# A nanobody against ribosomal protein bL21

The target is bL21, a protein of the bacterial large ribosomal subunit, and the binder is a 122-residue nanobody. All structures and binding outcomes here are computed predictions, and none comes from an assay.

Target sequence: MFAVLKTGGKQYKVAKNDTFAVEKLAAEPGETVQFNDILMLGGDAVTVGVPFVADAAVQAEVVDQFKGPKTISYKKRRRKHSSQRKKGHRQQLTMVRVTEILASGAGKSGVKAAIGAGSAPAAAE

Starting nanobody: QVQLQESGGGLVQAGGSLRLSCAVSGSWSQWHFQGWYRQAPGKQREFVASITTDPYLLYRDSVKGRFTISRDNAKNTVYLQMNSLKPEDTAVYYCNAQYVILEIFYMGPPYWGQGTQVTVSS

Structure prediction before any mutation:
Amino acid sequence: MFAVLKTGGKQYKVAKNDTFAVEKLAAEPGETVQFNDILMLGGDAVTVGVPFVADAAVQAEVVDQFKGPKTISYKKRRRKHSSQRKKGHRQQLTMVRVTEILASGAGKSGVKAAIGAGSAPAAAE
Amino acid sequence: QVQLQESGGGLVQAGGSLRLSCAVSGSWSQWHFQGWYRQAPGKQREFVASITTDPYLLYRDSVKGRFTISRDNAKNTVYLQMNSLKPEDTAVYYCNAQYVILEIFYMGPPYWGQGTQVTVSS
Repeated sequence: MFAVLKTGGKQYKVAKNDTFAVEKLAAEPGETVQFNDILMLGGDAVTVGVPFVADAAVQAEVVDQFKGPKTISYKKRRRKHSSQRKKGHRQQLTMVRVTEILASGAGKSGVKAAIGAGSAPAAAE
Repeated sequence: QVQLQESGGGLVQAGGSLRLSCAVSGSWSQWHFQGWYRQAPGKQREFVASITTDPYLLYRDSVKGRFTISRDNAKNTVYLQMNSLKPEDTAVYYCNAQYVILEIFYMGPPYWGQGTQVTVSS
């Protein structure tokens, strides 16, 4: 059985034990998260969402968090008044491994949703 | 061209130990994920253990405390130390490796070895 999920504006076709990388999630290595936006389930039978398959999910264990090289805006206008908000931005990924694909029962699983790090409550920290 | 070569499989009595090796041709500086999987006859391939660049180590629950994954960068080799082996550990063991190109959010396809047979007799 496989699923097509949507997260971070991208689609991923995944099966149990697949490893894939998504935009950084608010989760630590070793935690299990749940992707709830399932566009379809496939395998012996096919279920297509409109737009998402109700109560379906993909559960995954966080394998690691990666930081890429710092990305600096290359619009060189920054020399005029210099570095107002010269924030380096690193592309960051979370690598996960699929542990389960749920055709139903996502709402009762007790597994926290995979939430992008930019969407996490900032004031709590 | 990337090639992975497993070794160290064989026949061992229950309670015994084996150490699997996975040698990777080329540089491992770009390998962000390396893992061990196994497949018994008539069963789906299952995850056993993984190691990342950090490193972060993960294990299948049924092998925690018995198996240890490690890496020797000088030899470009990943190991799986398997202790307290049980008949249910009998399988073909596969290693894999995957790279990530962070600049473009790309995770490459897994590269797999050809597998090594592990047989645990009662």

Numbering runs sequentially along each chain, without an antibody scheme.

The starting design lies across a surface made mostly of strands. In CDR1, H32 rests on target F66, and F33 on target T19, V63 and M95. In CDR2, T52 hydrogen-bonds to target D64, with the binder's D54 nearby. Y56 meets target P29 and G30, and L58 covers target E61 and V63. CDR3 spreads L102, E103, F105 and M107 over a patch that includes target F20, A21, F66, P69 and L93. Framework residues R45 and F47 touch target N17 and R97, respectively.

Each design carries replacements in the nanobody and is compared with the reference, the best design up to that point.

## CDR2 and the surface around target D64

For T53K+D54N, the predicted outcome is a large gain of affinity. In CDR2, D54 holds a negative charge close to target D64, whereas the neutral amide of N54 hydrogen-bonds to it. T53 only grazes that aspartate, and K53 has no lasting target contact. Relief of repulsion is the likely explanation, although the two replacements are not tested apart. This design becomes the reference.

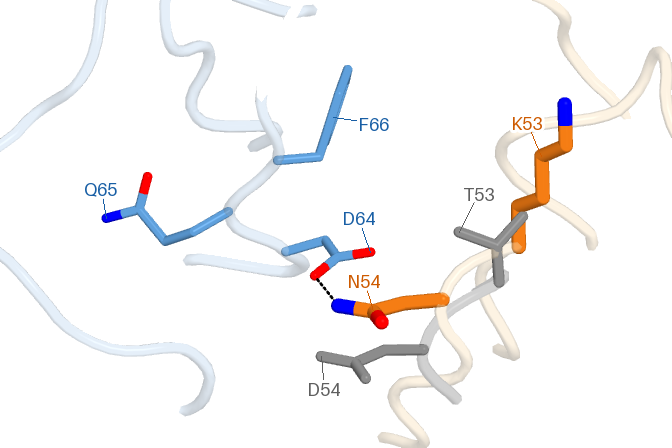
D54N and T53K beside target D64, Q65 and F66, with old side chains gray, new ones orange and target residues blue. Dashes in these pictures mark polar contacts in a single prediction; the text goes by what most predictions agree on, which may be fewer bonds.

Y56D+L102S is predicted to weaken binding greatly. Y56 lies against target P29 and hydrogen-bonds to its backbone. D56 gives up both contacts and puts a carboxylate beside target D64, probably restoring repulsion there. In CDR3, S102 keeps the leucine's contact with target P69 but loses F66. Either change could be costly, and neither is kept.

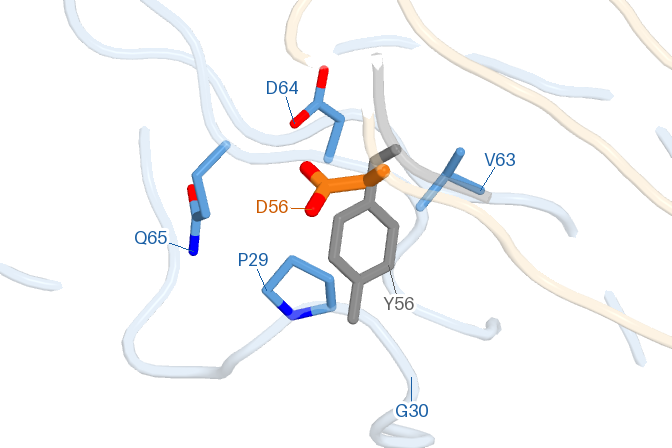
Y56D with target P29, G30, V63, D64 and Q65.

Against the reference, F33M+F105Y is predicted to leave the nanobody a poorer binder. M33 still touches target T19 and M95 but misses V63, perhaps because a flexible chain fills the space less well than a ring. Y105 retains the phenylalanine's contacts with target Q91 and L93, so the contacts reveal no cost for its hydroxyl. The reference stands.

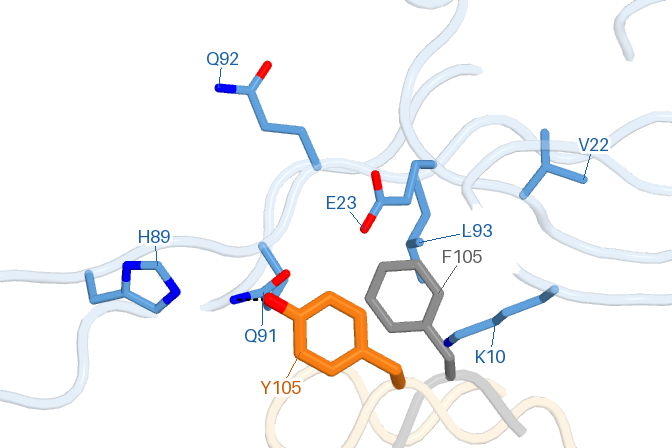
F105Y among target K10, V22, E23, Q91 and L93.

In the modelled complex, the L58W+V100I variant binds less favorably than the reference. W58 trades target E61 for P29 and G30, stays on V63 and hydrogen-bonds to its backbone. I100 settles against target F66 and M95, which valine only brushes, while the binder's M107 loses target M95. The added contacts do not explain the outcome, and both replacements are dropped.

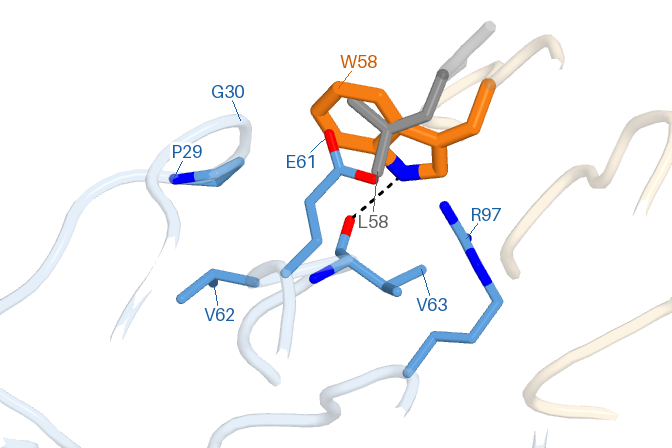
L58W near target P29, G30, E61 and V63.

T52W+Y56T is expected to be a much worse binder. No reliable pose emerges, so its contacts cannot be read. Tryptophan may be too bulky where T52 hydrogen-bonds to target D64, and threonine may fall short of target P29, which Y56 reaches. The reference is unchanged.

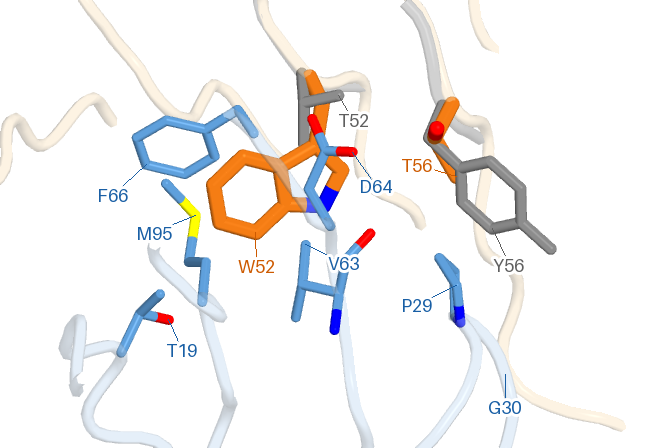
T52W and Y56T, laid onto the earlier design's pose, near target P29, V63 and D64.

## CDR3 and the faces it shares with the other loops

For K53R+V100M, the prediction is a gain of affinity. R53 only skims target D64, but M100 lies against target F66, P69 and L93, a more substantial contact than valine makes. Elsewhere in CDR3, I104 gains a backbone hydrogen bond to target K10 and F105 reaches target P69 and T71, while M107 loses target T19. Methionine's long, flexible chain plausibly suits this nonpolar patch, though arginine may contribute. Both replacements enter the reference.

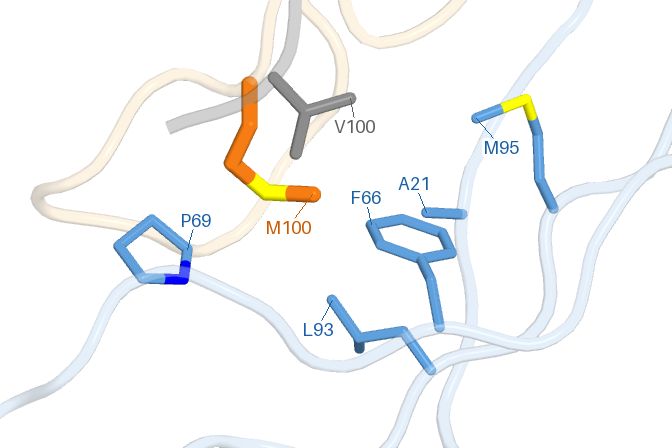
V100M with target A21, F66, P69, L93 and M95.

F33S+L58V is predicted to weaken binding sharply, and the design has no dependable pose. In the reference, F33 and L58 both cover target V63, with F33 also on target T19 and M95. Shortening both side chains presumably strips away much of that nonpolar cover. Neither is retained.

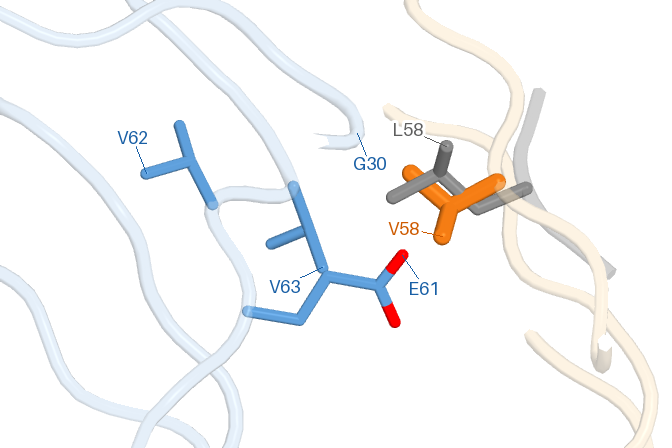
L58V beside target G30, E61, V62 and V63.

Compared with the reference, T52S+Y56L is predicted to make a far poorer binder. S52 preserves the hydrogen bond to target D64, and L56 touches target P29 and D64 as the tyrosine now does. Farther away, the binder's Q98 loses a hydrogen bond to the backbone of target T19, and M100 and L102 leave target P69 for M95 and G68, respectively. The local contacts do not account for so large an effect, and the design is set aside.

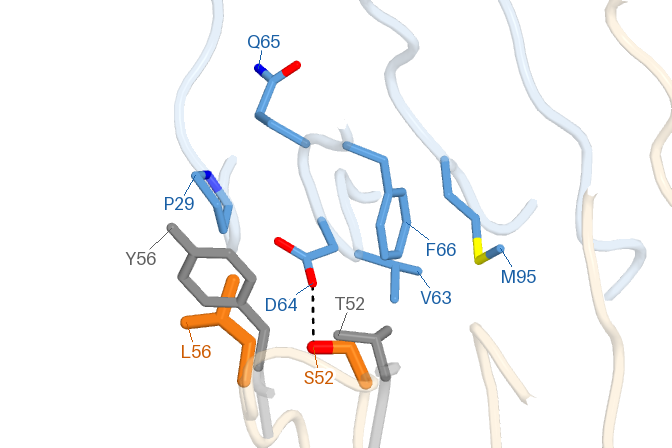
Y56L and T52S near target P29, V63 and D64.

In the computed complex, L58W+L102N binds much less favorably than the reference. W58 again loses target E61, here touching G30 and V63. N102 stays on target P69, but its polar amide is probably a poor substitute for leucine against a proline ring. The contacts change little for such a drop, and both leucines remain.

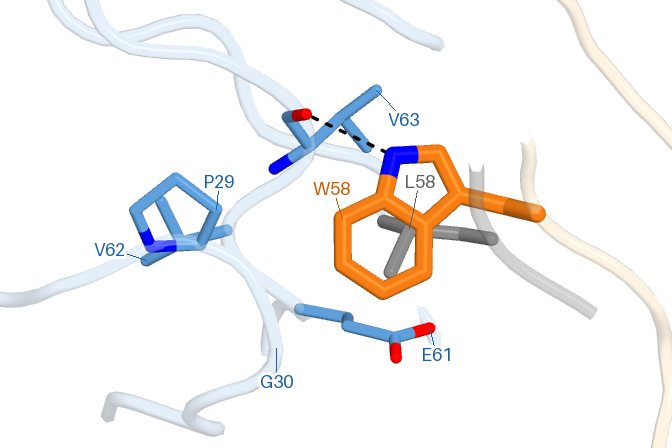
L58W with target P29, G30, E61, V62 and V63.

S50G+L102V is likely, on the prediction, to be a far worse binder. It yields no trustworthy pose. S50 in CDR2 has only a glancing contact with target V63, but glycine could loosen the local backbone, and valine has less reach toward target P69 than leucine. The causes cannot be separated, and the reference holds.

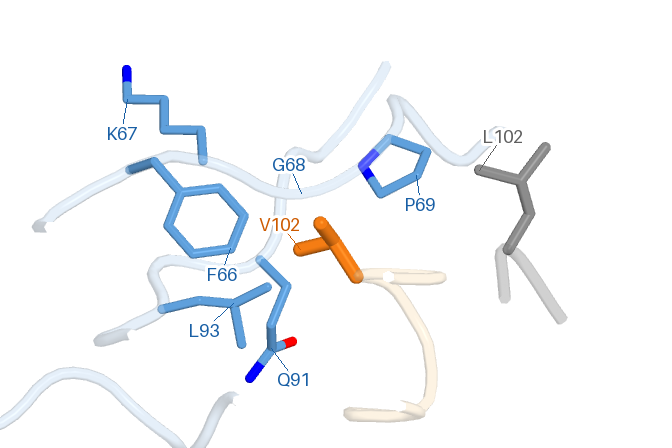
L102V, laid onto the earlier design's pose, near target F66, P69 and L93.

## From target D18 across to V63

For Y106G+M107R, the predicted result is higher affinity. Glycine surrenders the contacts of Y106 with target K10 and Y12 and its hydrogen bond to the backbone of target Q11. M107 lies on target F20, A21 and M95. R107 keeps F20, forms a salt bridge with target D18 and hydrogen-bonds to the backbone of target K13. M100 meanwhile shifts from target F66 and P69 toward T19.

Arginine seems well suited here, offering a hydrocarbon stem to the aromatic ring and a charged tip to the aspartate. Glycine may help the loop adjust, so the credit belongs to the pair, which is carried forward.

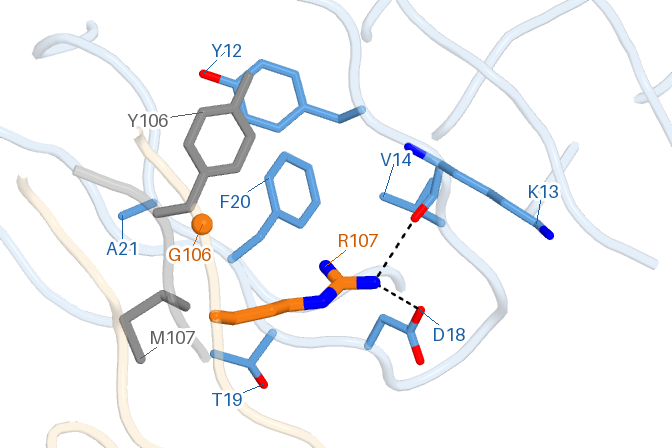
M107R and Y106G with target Y12, K13, D18 and F20.

T52Y+N54S is predicted to weaken binding severely, leaving no well-defined pose. In the reference, T52 fits against target V63 and hydrogen-bonds to D64, while N54 now bonds to the backbone of target Q65. Tyrosine may crowd the first site, and serine may be too short for the second. Both are discarded.

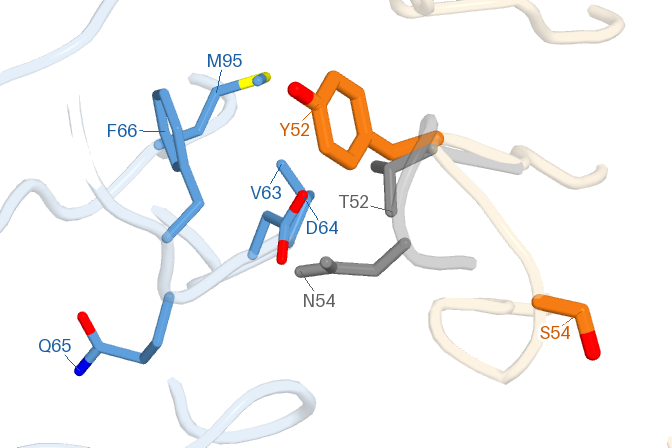
T52Y and N54S, laid onto the earlier design's pose, near target V63, D64 and Q65.

Relative to the reference, L58G+L102M is expected to leave a poorer binder. Glycine forfeits the leucine's contacts with target G30, E61 and V63. M102 keeps target L93 but exchanges F66 and P69 for A21, and F105 loses target V22 and E23. A new backbone hydrogen bond between G106 and target A21 apparently does not compensate for the lost packing. The reference stays.

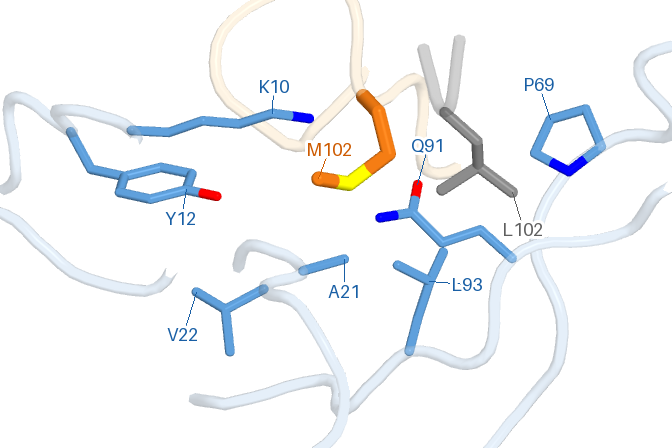
L102M among target A21, V22, P69 and L93.

In the modelling, the T52L+R107K variant binds far less favorably than the reference and finds no convincing pose. Leucine cannot make the threonine's hydrogen bond to target D64. Lysine keeps the positive charge but may not bridge target D18 and the K13 backbone as arginine's broad guanidinium does. Either could be responsible, and neither is adopted.

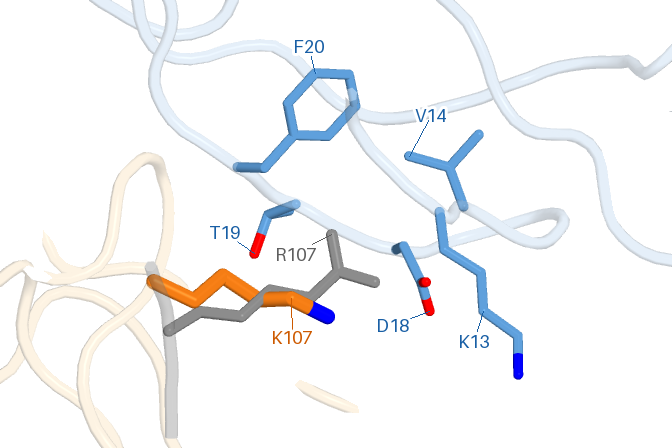
R107K with target K13, V14, D18, T19 and F20.

M100Y+F105D is probably a worse binder, as computed. M100 spans target T19, F20, A21 and M95, and F105 sits among target K10, Y12, V22, E23, Q91 and L93. Neither new residue holds a stable target contact. A rigid ring may fit poorly at position 100, while aspartate at 105 removes nonpolar surface and may be repelled by target E23. The design is not kept.

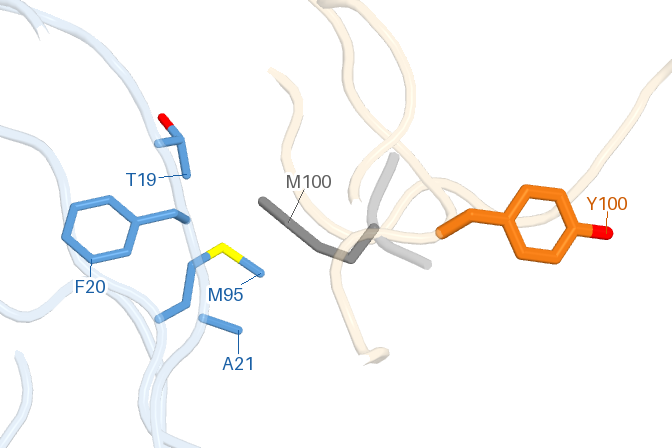
M100Y near target T19, F20, A21 and M95.

For L58F+F105Y, the predicted outcome is a large loss of affinity. Like tryptophan, F58 gives up target E61, touching P29, G30 and V63 instead. Y105 makes only faint contact with target Y12 and F20, and L102 loses target F66. The hydroxyl may be hard to accommodate in the phenylalanine's site, although the earlier Y105 design kept its contacts. The reference is retained.

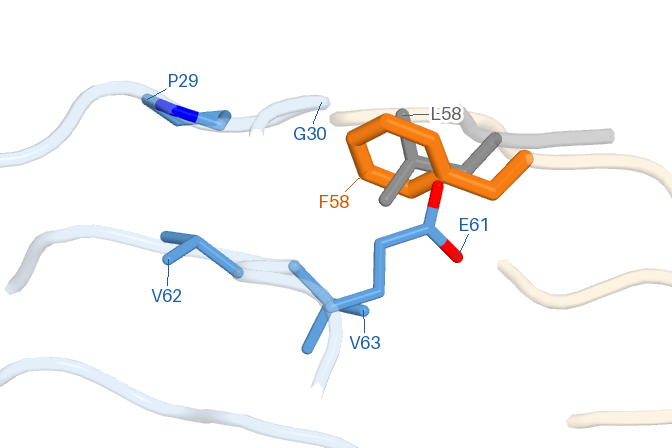
L58F with target P29, G30, E61, V62 and V63.

## The interface as a whole

The best design carries T53R+D54N+V100M+Y106G+M107R. It is predicted to bind far better than the starting nanobody, with a confidently modelled interface.

Final nanobody: QVQLQESGGGLVQAGGSLRLSCAVSGSWSQWHFQGWYRQAPGKQREFVASITRNPYLLYRDSVKGRFTISRDNAKNTVYLQMNSLKPEDTAVYYCNAQYMILEIFGRGPPYWGQGTQVTVSS

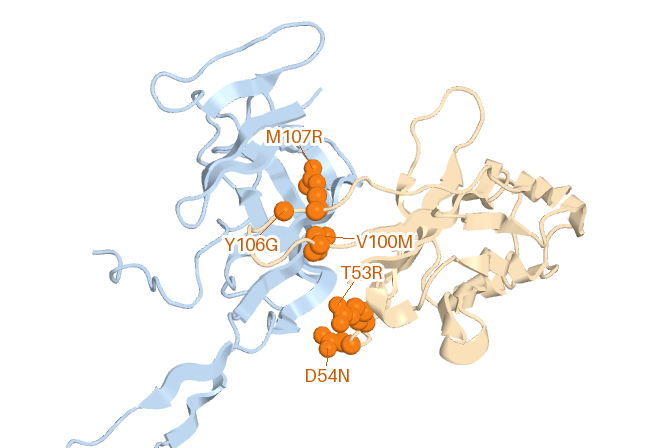
The whole final complex, with the target pale blue, the binder pale orange and side chains that differ from the start as orange spheres.

Because replacements come in pairs, preferences at single positions are inferences. Around target D64 and Q65, the predictions favor compact, neutral hydrogen-bonding residues, T52 and N54, with Y56 reaching target P29. They disfavor acids at binder positions 54 and 56, and every design that replaces T52 fares much worse, even with serine.

Over target V63 and M95, they favor the ring of F33, with L58 alongside on target E61 and V63. Designs with either larger or smaller residues at 58 all lose ground.

In CDR3, they favor flexible M100 over target T19 to A21, L102 against target F66, P69 and L93, and F105 between target Y12 and L93. Polar substitutes at 102 and 105 are best avoided, and even similar nonpolar ones at 102 bring no predicted benefit. At the edge of this patch, the predictions favor R107, accompanied by G106, where one side chain can lie on target F20 and pair its charge with target D18.